The starting design is an antibody Fv modelled against a DUF503 domain-containing protein from Calditrichota, or possibly one domain of it. All structures and effects described here come from computational prediction, and none has been confirmed by experiment.

Target: MIVGILELELYLSGSDSLKYKRMILRSLRDRLRKKLNVSVAETALQEKWQRARLGIAVVSNRRAHADEVLQKAFALVDSVNEAEIIDHGFEYK

Starting design: VH: EVKLQESGAELVKPGASVKLSCKASGYTLTGYNMDWVKQRPGQGLEWIGNIVPIIDLINYNEKFKNKATLTVDTSSSTAYMQLSSLTSDDSAVYYCARTDLFTRKRPAKAMDFWGQGTSVTVSS VL: DIVMTQSQKFMSTSVGDRVSITCKASQNVYKRVSWYQQKPGKSPKPLIYWTSIRATGVPDRFTGSRSGTDFTLTISNVQSEDLADYFCEQGSSASHTFGAGTKLELK

The two are predicted to dock like this:
Amino acid sequence: MIVGILELELYLSGSDSLKYKRMILRSLRDRLRKKLNVSVAETALQEKWQRARLGIAVVSNRRAHADEVLQKAFALVDSVNEAEIIDHGFEYK
Amino acid sequence: EVKLQESGAELVKPGASVKLSCKASGYTLTGYNMDWVKQRPGQGLEWIGNIVPIIDLINYNEKFKNKATLTVDTSSSTAYMQLSSLTSDDSAVYYCARTDLFTRKRPAKAMDFWGQGTSVTVSS
Amino acid sequence: DIVMTQSQKFMSTSVGDRVSITCKASQNVYKRVSWYQQKPGKSPKPLIYWTSIRATGVPDRFTGSRSGTDFTLTISNVQSEDLADYFCEQGSSASHTFGAGTKLELK
Repeated sequence: MIVGILELELYLSGSDSLKYKRMILRSLRDRLRKKLNVSVAETALQEKWQRARLGIAVVSNRRAHADEVLQKAFALVDSVNEAEIIDHGFEYK
Repeated sequence: EVKLQESGAELVKPGASVKLSCKASGYTLTGYNMDWVKQRPGQGLEWIGNIVPIIDLINYNEKFKNKATLTVDTSSSTAYMQLSSLTSDDSAVYYCARTDLFTRKRPAKAMDFWGQGTSVTVSS
Repeated sequence: DIVMTQSQKFMSTSVGDRVSITCKASQNVYKRVSWYQQKPGKSPKPLIYWTSIRATGVPDRFTGSRSGTDFTLTISNVQSEDLADYFCEQGSSASHTFGAGTKLELK
């Protein structure tokens, strides 16, 4: 069993409130879950208006499949105009 | 060796359409984006749009949304751009370029390999 | 829409000099700025990405830096082969914007 983990740090240049930030993160989470069937949570920086850290996880029996899913997750988040990926990390357990 | 081979020069009449091609070799398309860039003689660079193959997404610069149509054939590793309703303003060199999506430690977003360019000349 | 402004169209230099080419983003783009070199009749070539990381094969005399929304490409010890056009660019998967370019000329 392989657990793939993608952690993203996001910058939300247009965010002027925690309410706006949460709206954007909810939209991202819902799109990720719908398209990829991954687990998504905000893992840090909850108090920041313009920053967020997202954790994205997938369970698979093949490392190559987990990596493919996480690369798609990266590309989906990267396609959103309201958030910029400024740091990331991949981990497999 | 990564290589982007673009189709040959085009001489076309106003109102016509043209379809440019960009054949990629030396890498797997799904790991990268394919971007198209316009350069008029003696001018700067304008981004037209890109294809994000891993999620089947196409993005357009709003300025080119009704001018350019981007497609990709992954089986032949070839990206295409069709330019419609050509005018003299469309006379330019058009580049395809590969964009690295990320490195393992940080986003990289560079157009790291470019085609040689396709010259399109629109004249009556 | 993000605008990348290269305020100087031309810069004159001599071999051995140090030059700095500037680029200003119209809004905060964090570190997502790249620099490209283009010689006459050739395709652009990447020099710097992510503000300060040199692309493969680029000499150490090319360096990039940022102060807020102001980005700088610095060429130390200019060589004759460095005479070219230089473009800054900001980019995401959804959008790329280029500066108008700066031509580096021999004095």

Binder residues carry H: or L: for the heavy or light chain, numbered sequentially along each chain. Residues without a prefix belong to the target.

The Fv straddles a helix and the neighbouring strands. In CDR-H2, H:I54 and H:I55 lie along the helix at Q71, K72, A75 and L76. From CDR-H3, H:L101 covers A75, H:F102 nestles against Q71, F74 and F90, and H:K109 pairs with D78. The light chain meets the strands around Y11, E84 and I86, and also reaches D78. Each step modifies the incumbent, the best design so far, and is judged against it.

## Step 1: H:107 and L:93

P to R at position H:107, with S to Y at position L:93, is predicted to destabilize the complex severely. The CDR-H3 proline rests on I85 and I86, while the CDR-L3 serine hydrogen bonds to D78. The variant cannot be placed reliably, so its contacts are unknown. Either large side chain could be hard to accommodate, and the incumbent stays.

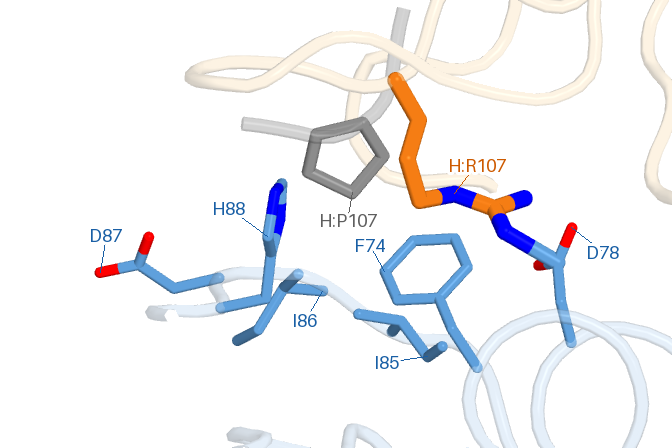
P to R at H:107 near F74, D78 and I85 to H88, with the old side chain gray, the new one orange and target residues blue. Here and below, any dashes link polar atoms that lie close in one sampled model; a bond that most other predictions lack is treated as absent in the text.

## Step 2: H:55 and L:30

I to F at position H:55 and Y to F at position L:30 together rank far lower. H:I55 sits against K72, A75 and L76, and L:Y30 of CDR-L1 against I86. No trustworthy pose emerges. A rigid ring may fit the helix poorly, or the tyrosine's hydroxyl may matter, but the two cannot be separated.

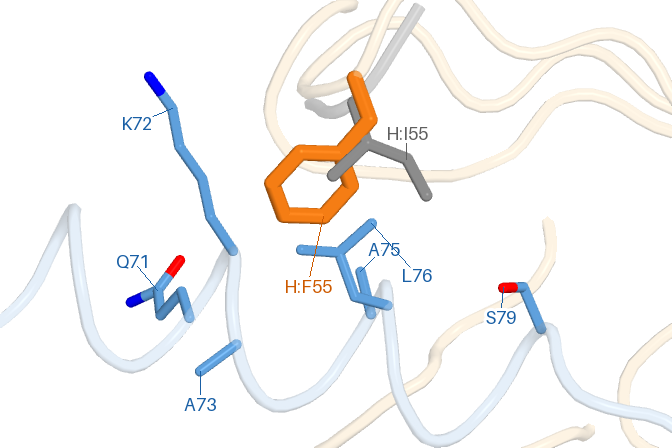
I to F at H:55, laid onto the earlier pose beside K72, A75 and L76.

## Step 3: H:57 and L:32

Combining L to A at position H:57 with R to K at position L:32 is predicted to weaken binding. In CDR-H2, the alanine gives up the leucine's glancing touch on S79. In CDR-L1, the lysine stays against E84 and adds a salt bridge to it. An extra ion pair evidently does not guarantee a better design, and both substitutions are dropped.

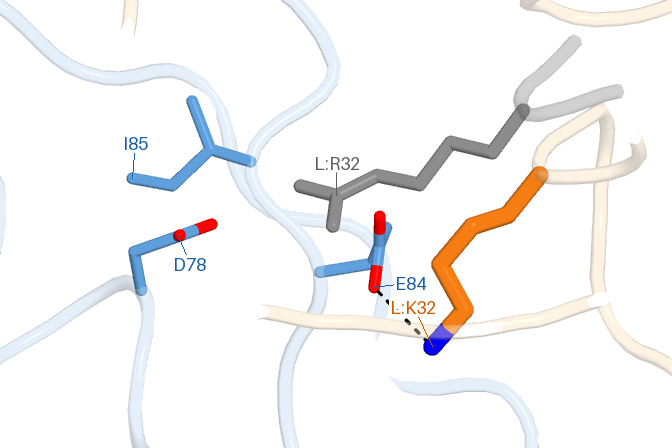
R to K at L:32, with D78, E84 and I85.

## Step 4: H:55 and L:93

With I to T at position H:55 and S to Y at position L:93, the design ranks much lower. Again the binding mode is uncertain. Threonine offers less nonpolar surface to A75 and L76, and tyrosine may crowd the serine's place beside D78. Both designs with this tyrosine fare badly, though each carries another substitution.

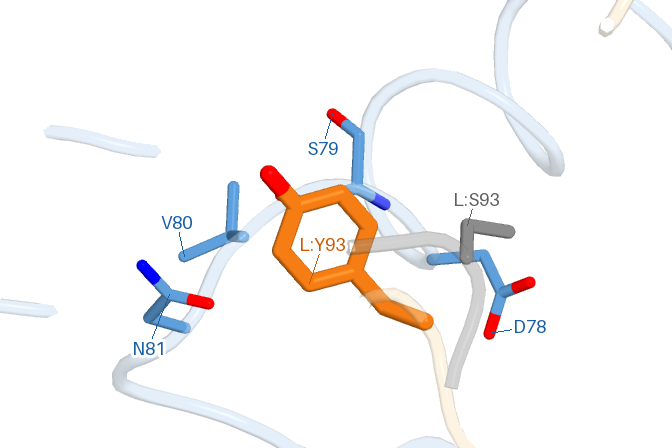
S to Y at L:93, next to D78, S79, V80 and N81.

## Step 5: H:107 and L:50

P to L at position H:107, alongside W to L at position L:50, is predicted to be deleterious. H:L107 keeps I85 and I86 and extends to F74. In CDR-L2, however, the smaller leucine loses the tryptophan's contact with I86. Uncovering that hydrophobic side chain may cost more than the added reach returns.

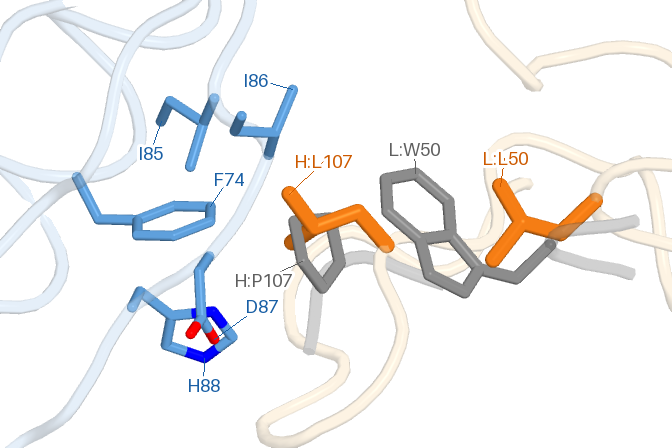
P to L at H:107 and W to L at L:50, with F74 and I85 to H88.

## Step 6: H:107 and L:30

The pairing of P to I at position H:107 and Y to M at position L:30 is predicted to impair binding. The isoleucine gains F74 but releases I86. The methionine also leaves I86, settling against Y11 and E84, while L:N28 stops packing against Y11. As in step 5, I86 loses cover, though the loss of proline's rigidity could also matter. The starting design remains the incumbent.

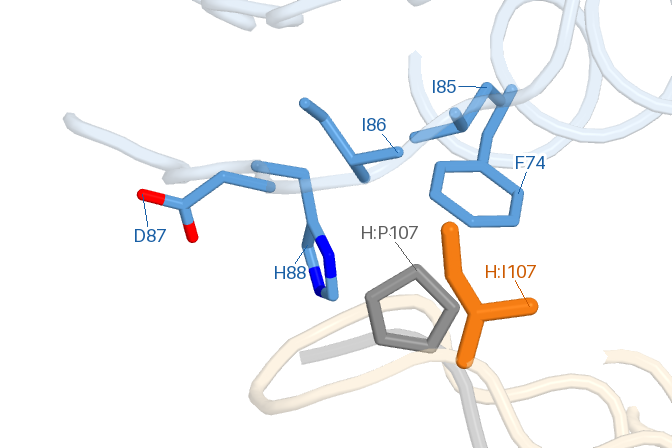
P to I at H:107, among F74, I85, I86, D87 and H88.

## Step 7: H:106 and L:28

R to K at position H:106 plus N to I at position L:28 is predicted to improve binding. Where the CDR-H3 arginine only grazes H88, lysine lies against it, hydrogen bonds to its backbone and forms a salt bridge with D87. The CDR-L1 isoleucine gives up asparagine's hydrogen bond to Y11 but keeps touching it, as suits a nonpolar side chain beside a ring.

Elsewhere, H:R104 pairs with D67, and the backbones of L:Y30 and L:K31 bond to E84. H:P107 leaves I85, and H:K109 and L:S93 lose their polar links to D78. The gain may come from this wider resettling, and neither substitution can claim it alone. Both enter the new incumbent.

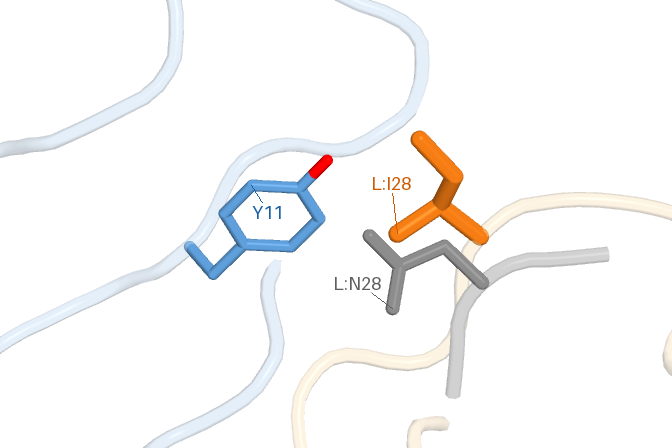
N to I at L:28, beside Y11.

## Step 8: L:31 and L:33

K to R at position L:31 and V to Y at position L:33, both in CDR-L1, are predicted to be neutral together. Arginine retains the backbone bond to E84 but loses lysine's packing and hydrogen bond at I86. L:33 makes no lasting contact in either form. The D87 salt bridge also disappears, while L:S93 shifts from N81 to D78. The contacts do not explain why these losses cost so little, and the incumbent is kept.

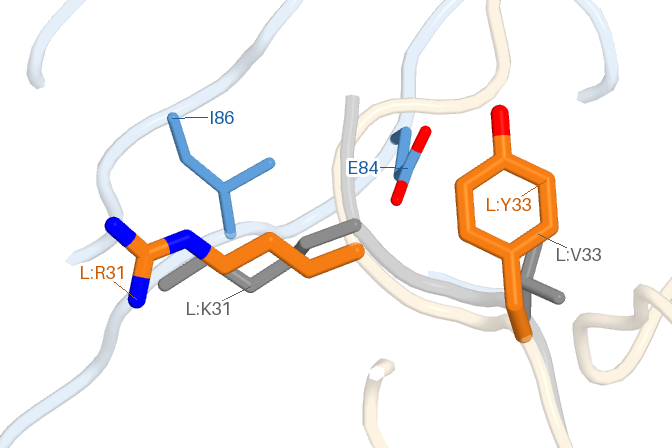
K to R at L:31 and V to Y at L:33, with E84 and I86.

## Step 9: L:30 and L:93

Y to R at position L:30, joined by S to P at position L:93, is predicted to weaken binding sharply. In the incumbent, the tyrosine spans Y11 and I86 and the serine touches N81. The variant has no dependable pose. It introduces a charge and constrains the CDR-L3 backbone at once, so the cause remains open.

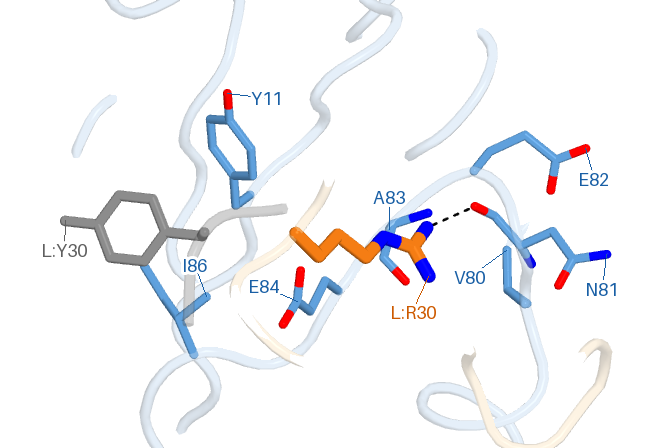
Y to R at L:30, near Y11, E84 and I86.

## Step 10: H:31 and L:30

A design with G to S at position H:31 and Y to R at position L:30 ranks lower. The CDR-H1 position stays off the target. The arginine keeps I86 and finds a salt bridge with E9, but leaves Y11 and approaches the like charge of R51. L:K31 and L:R32 also lose their hydrogen bonds to the backbone of I86 and I85. That loosened hold on the strand may outweigh the new bonds, including those from L:S93 to D78.

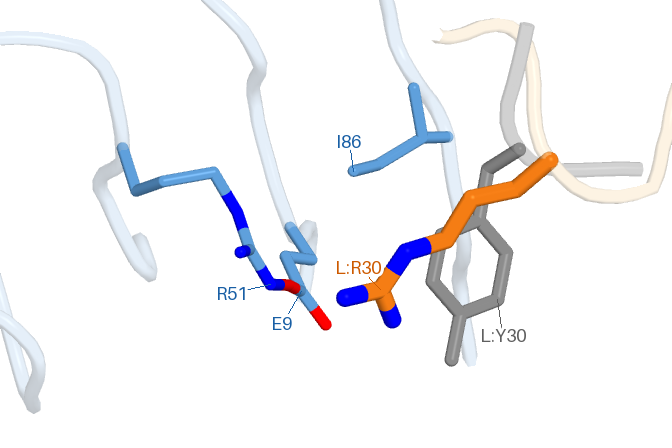
Y to R at L:30, with the old binder laid onto the new pose near E9, R51 and I86.

## Step 11: H:102 and L:92

F to K at position H:102 with S to V at position L:92 is predicted to be strongly deleterious. Phenylalanine occupies the largely aromatic patch of Q71, F74 and F90, and the CDR-L3 serine adjoins E84. The variant's placement is unresolved. Chemically, a charged lysine is a poor replacement among rings, and valine cannot offer a hydroxyl to the acid.

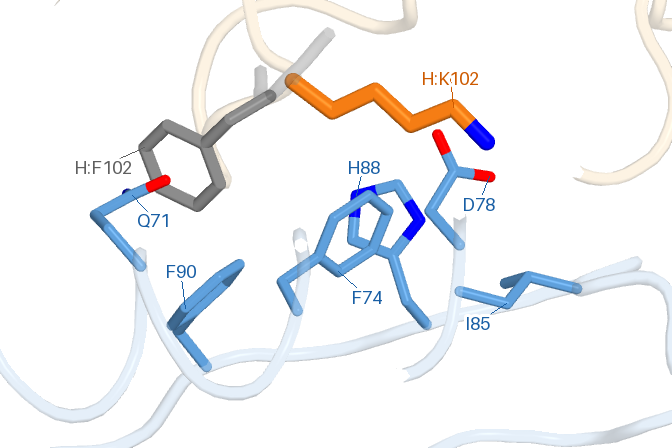
F to K at H:102, with Q71, F74 and F90 among the surrounding residues.

## Step 12: H:102 and L:92

F to W at position H:102 and S to K at position L:92 are jointly predicted to destabilize the complex. Tryptophan holds Q71 and F74 but misses F90, suggesting that shape matters as well as aromatic character. The lysine leaves E84 to bond with the backbone of N81. L:S93 gains a bond to D78, but the D87 salt bridge and the hydrogen bonds from L:K31 are lost. The step 7 design stays.

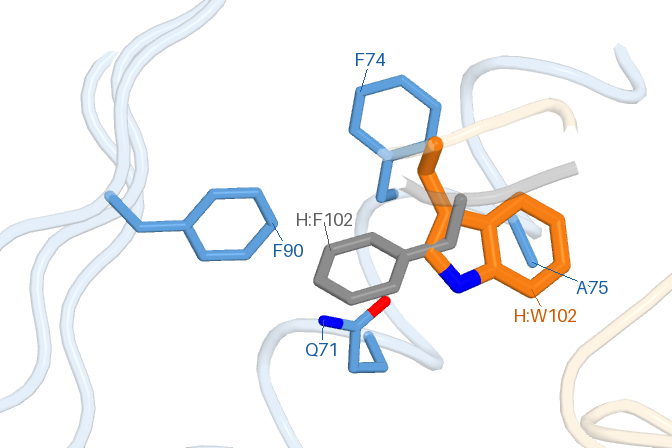
F to W at H:102, beside Q71, F74, A75 and F90.

## Step 13: H:104 and H:109

Within CDR-H3, R to S at position H:104 and K to R at position H:109 are predicted to strengthen binding. H:R104 pairs with D67 but also sits near the positive R63. Serine removes both interactions and merely brushes H88. H:K109 has no persistent contact in the incumbent, whereas arginine forms a salt bridge with D78 and a hydrogen bond to its backbone, something its broad guanidinium group is well shaped for.

H:L101 gains F74, and H:P107 settles on I85 and I86. In exchange, H:T103 loses its bond to H88, H:K106 its bridge to D87, and L:I28 its contact with Y11. Relieved repulsion and firmer anchoring are both plausible reasons for the gain. The pair is carried forward as the new incumbent.

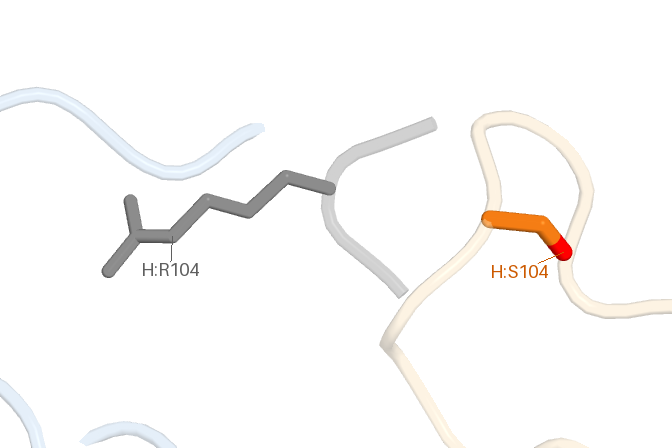
R to S at H:104, with the old binder laid onto the new pose and no target residue close enough to draw.

## Step 14: H:31 and L:30

On this background, G to S at position H:31 with Y to R at position L:30 ranks about level. The serine skims Q71. The arginine is still near R51, but now preserves the tyrosine's contacts with both Y11 and I86, which may explain the contrast with step 10. H:P107 picks up D87 while H:L101 lets go of D78. Neither substitution is adopted.

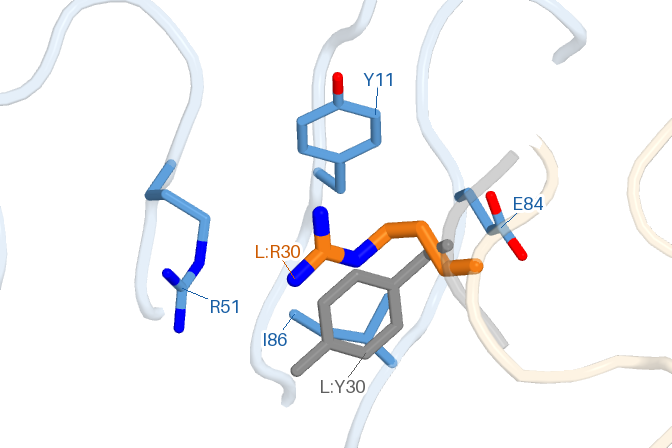
Y to R at L:30, with Y11, R51, E84 and I86.

## Step 15: L:30 and L:93

Y to R at position L:30 and S to P at position L:93 are predicted to impair binding of the current incumbent. The arginine touches Y11 but loses I86. Proline replaces a serine that is now off the target and makes only faint contacts with D78, V80, N81 and A83. H:R109 loses its bond to the D78 backbone, and L:S92 its bond to E84. Since step 14 tolerates the arginine, proline is the likelier source of trouble.

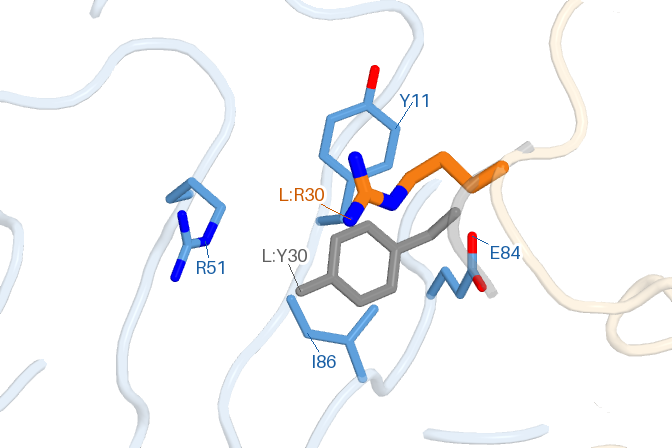
Y to R at L:30, shown among Y11, R51, E84 and I86.

## Step 16: H:99 and L:30

T to G at position H:99, together with Y to R at position L:30, is predicted to destabilize the complex greatly. Neither threonine nor glycine engages the target, and the arginine keeps Y11 and I86 while its backbone bonds to E84. Yet the pose shifts: H:L101 leaves F74 and D78, H:F102 leaves Q71, and H:S104 moves against F90. A flexible glycine at the base of CDR-H3 may undermine the loop's shape.

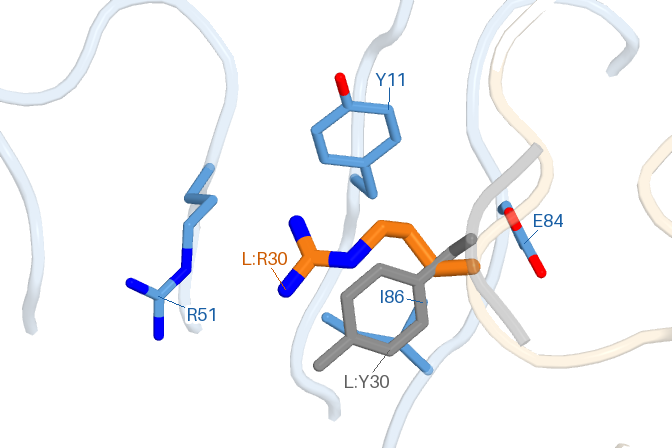
Y to R at L:30, in the vicinity of Y11, R51, E84 and I86.

## Step 17: H:101 and L:94

L to K at position H:101 and A to L at position L:94 rank far below the incumbent. H:L101 fits against F74, A75 and D78, and lysine holds none of them, despite the negative charge on D78. In CDR-L3, the leucine turns a faint touch on N81 into packing against S79 and N81, while L:R32 stops packing against E84. Losing the central hydrophobic contact probably outweighs that peripheral gain.

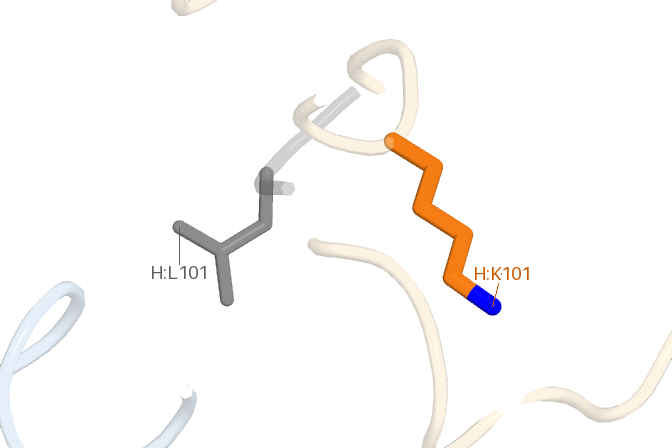
L to K at H:101, with the old binder laid onto the new pose and no target residue near enough to draw.

## The resulting design

The best design overall comes from step 13. It carries R to S at position H:104, R to K at position H:106, K to R at position H:109 and N to I at position L:28. It ranks far higher than the start, and its interface is predicted with confidence.

Final design: VH: EVKLQESGAELVKPGASVKLSCKASGYTLTGYNMDWVKQRPGQGLEWIGNIVPIIDLINYNEKFKNKATLTVDTSSSTAYMQLSSLTSDDSAVYYCARTDLFTSKKPARAMDFWGQGTSVTVSS VL: DIVMTQSQKFMSTSVGDRVSITCKASQIVYKRVSWYQQKPGKSPKPLIYWTSIRATGVPDRFTGSRSGTDFTLTISNVQSEDLADYFCEQGSSASHTFGAGTKLELK

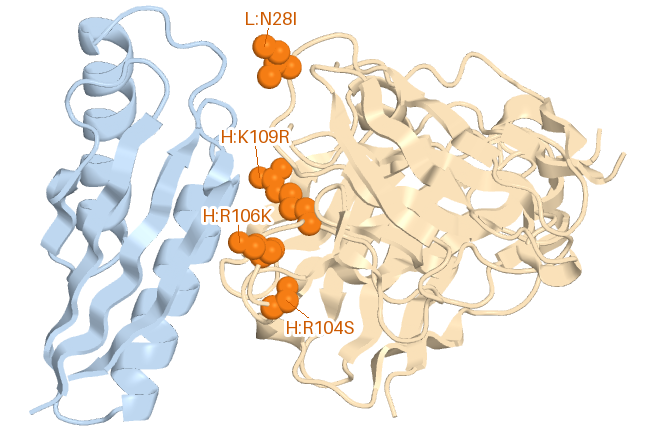
The whole final complex, with the target pale blue, the binder pale orange and side chains that differ from the start as orange spheres.

## What this target wants

Because every step changes two residues, preferences at single positions are inferences. The predictions favor hydrophobic cover along the helix: isoleucines at H:54 and H:55 over Q71 to L76, leucine at H:101 against F74 and A75, and phenylalanine at H:102 reaching F90. On the strands, they favor keeping I86 covered by proline at H:107, tryptophan at L:50 and tyrosine at L:30, where arginine is tolerated in only one combination.

Positive charge is favored where it meets the target's acids, with arginine at H:109 on D78 and at L:32 on D78 and E84. A small serine at L:92 also bonds to E84. Serine at H:104, lysine at H:106 and isoleucine at L:28 belong to the favored design, although none is a main contact in its final pose.

The predictions argue against lysine at H:101 or H:102, tyrosine or proline at L:93, and glycine at H:99. Positive side chains near R51 or R63 deserve caution, and a new salt bridge is unlikely to be worth disturbing the existing fit.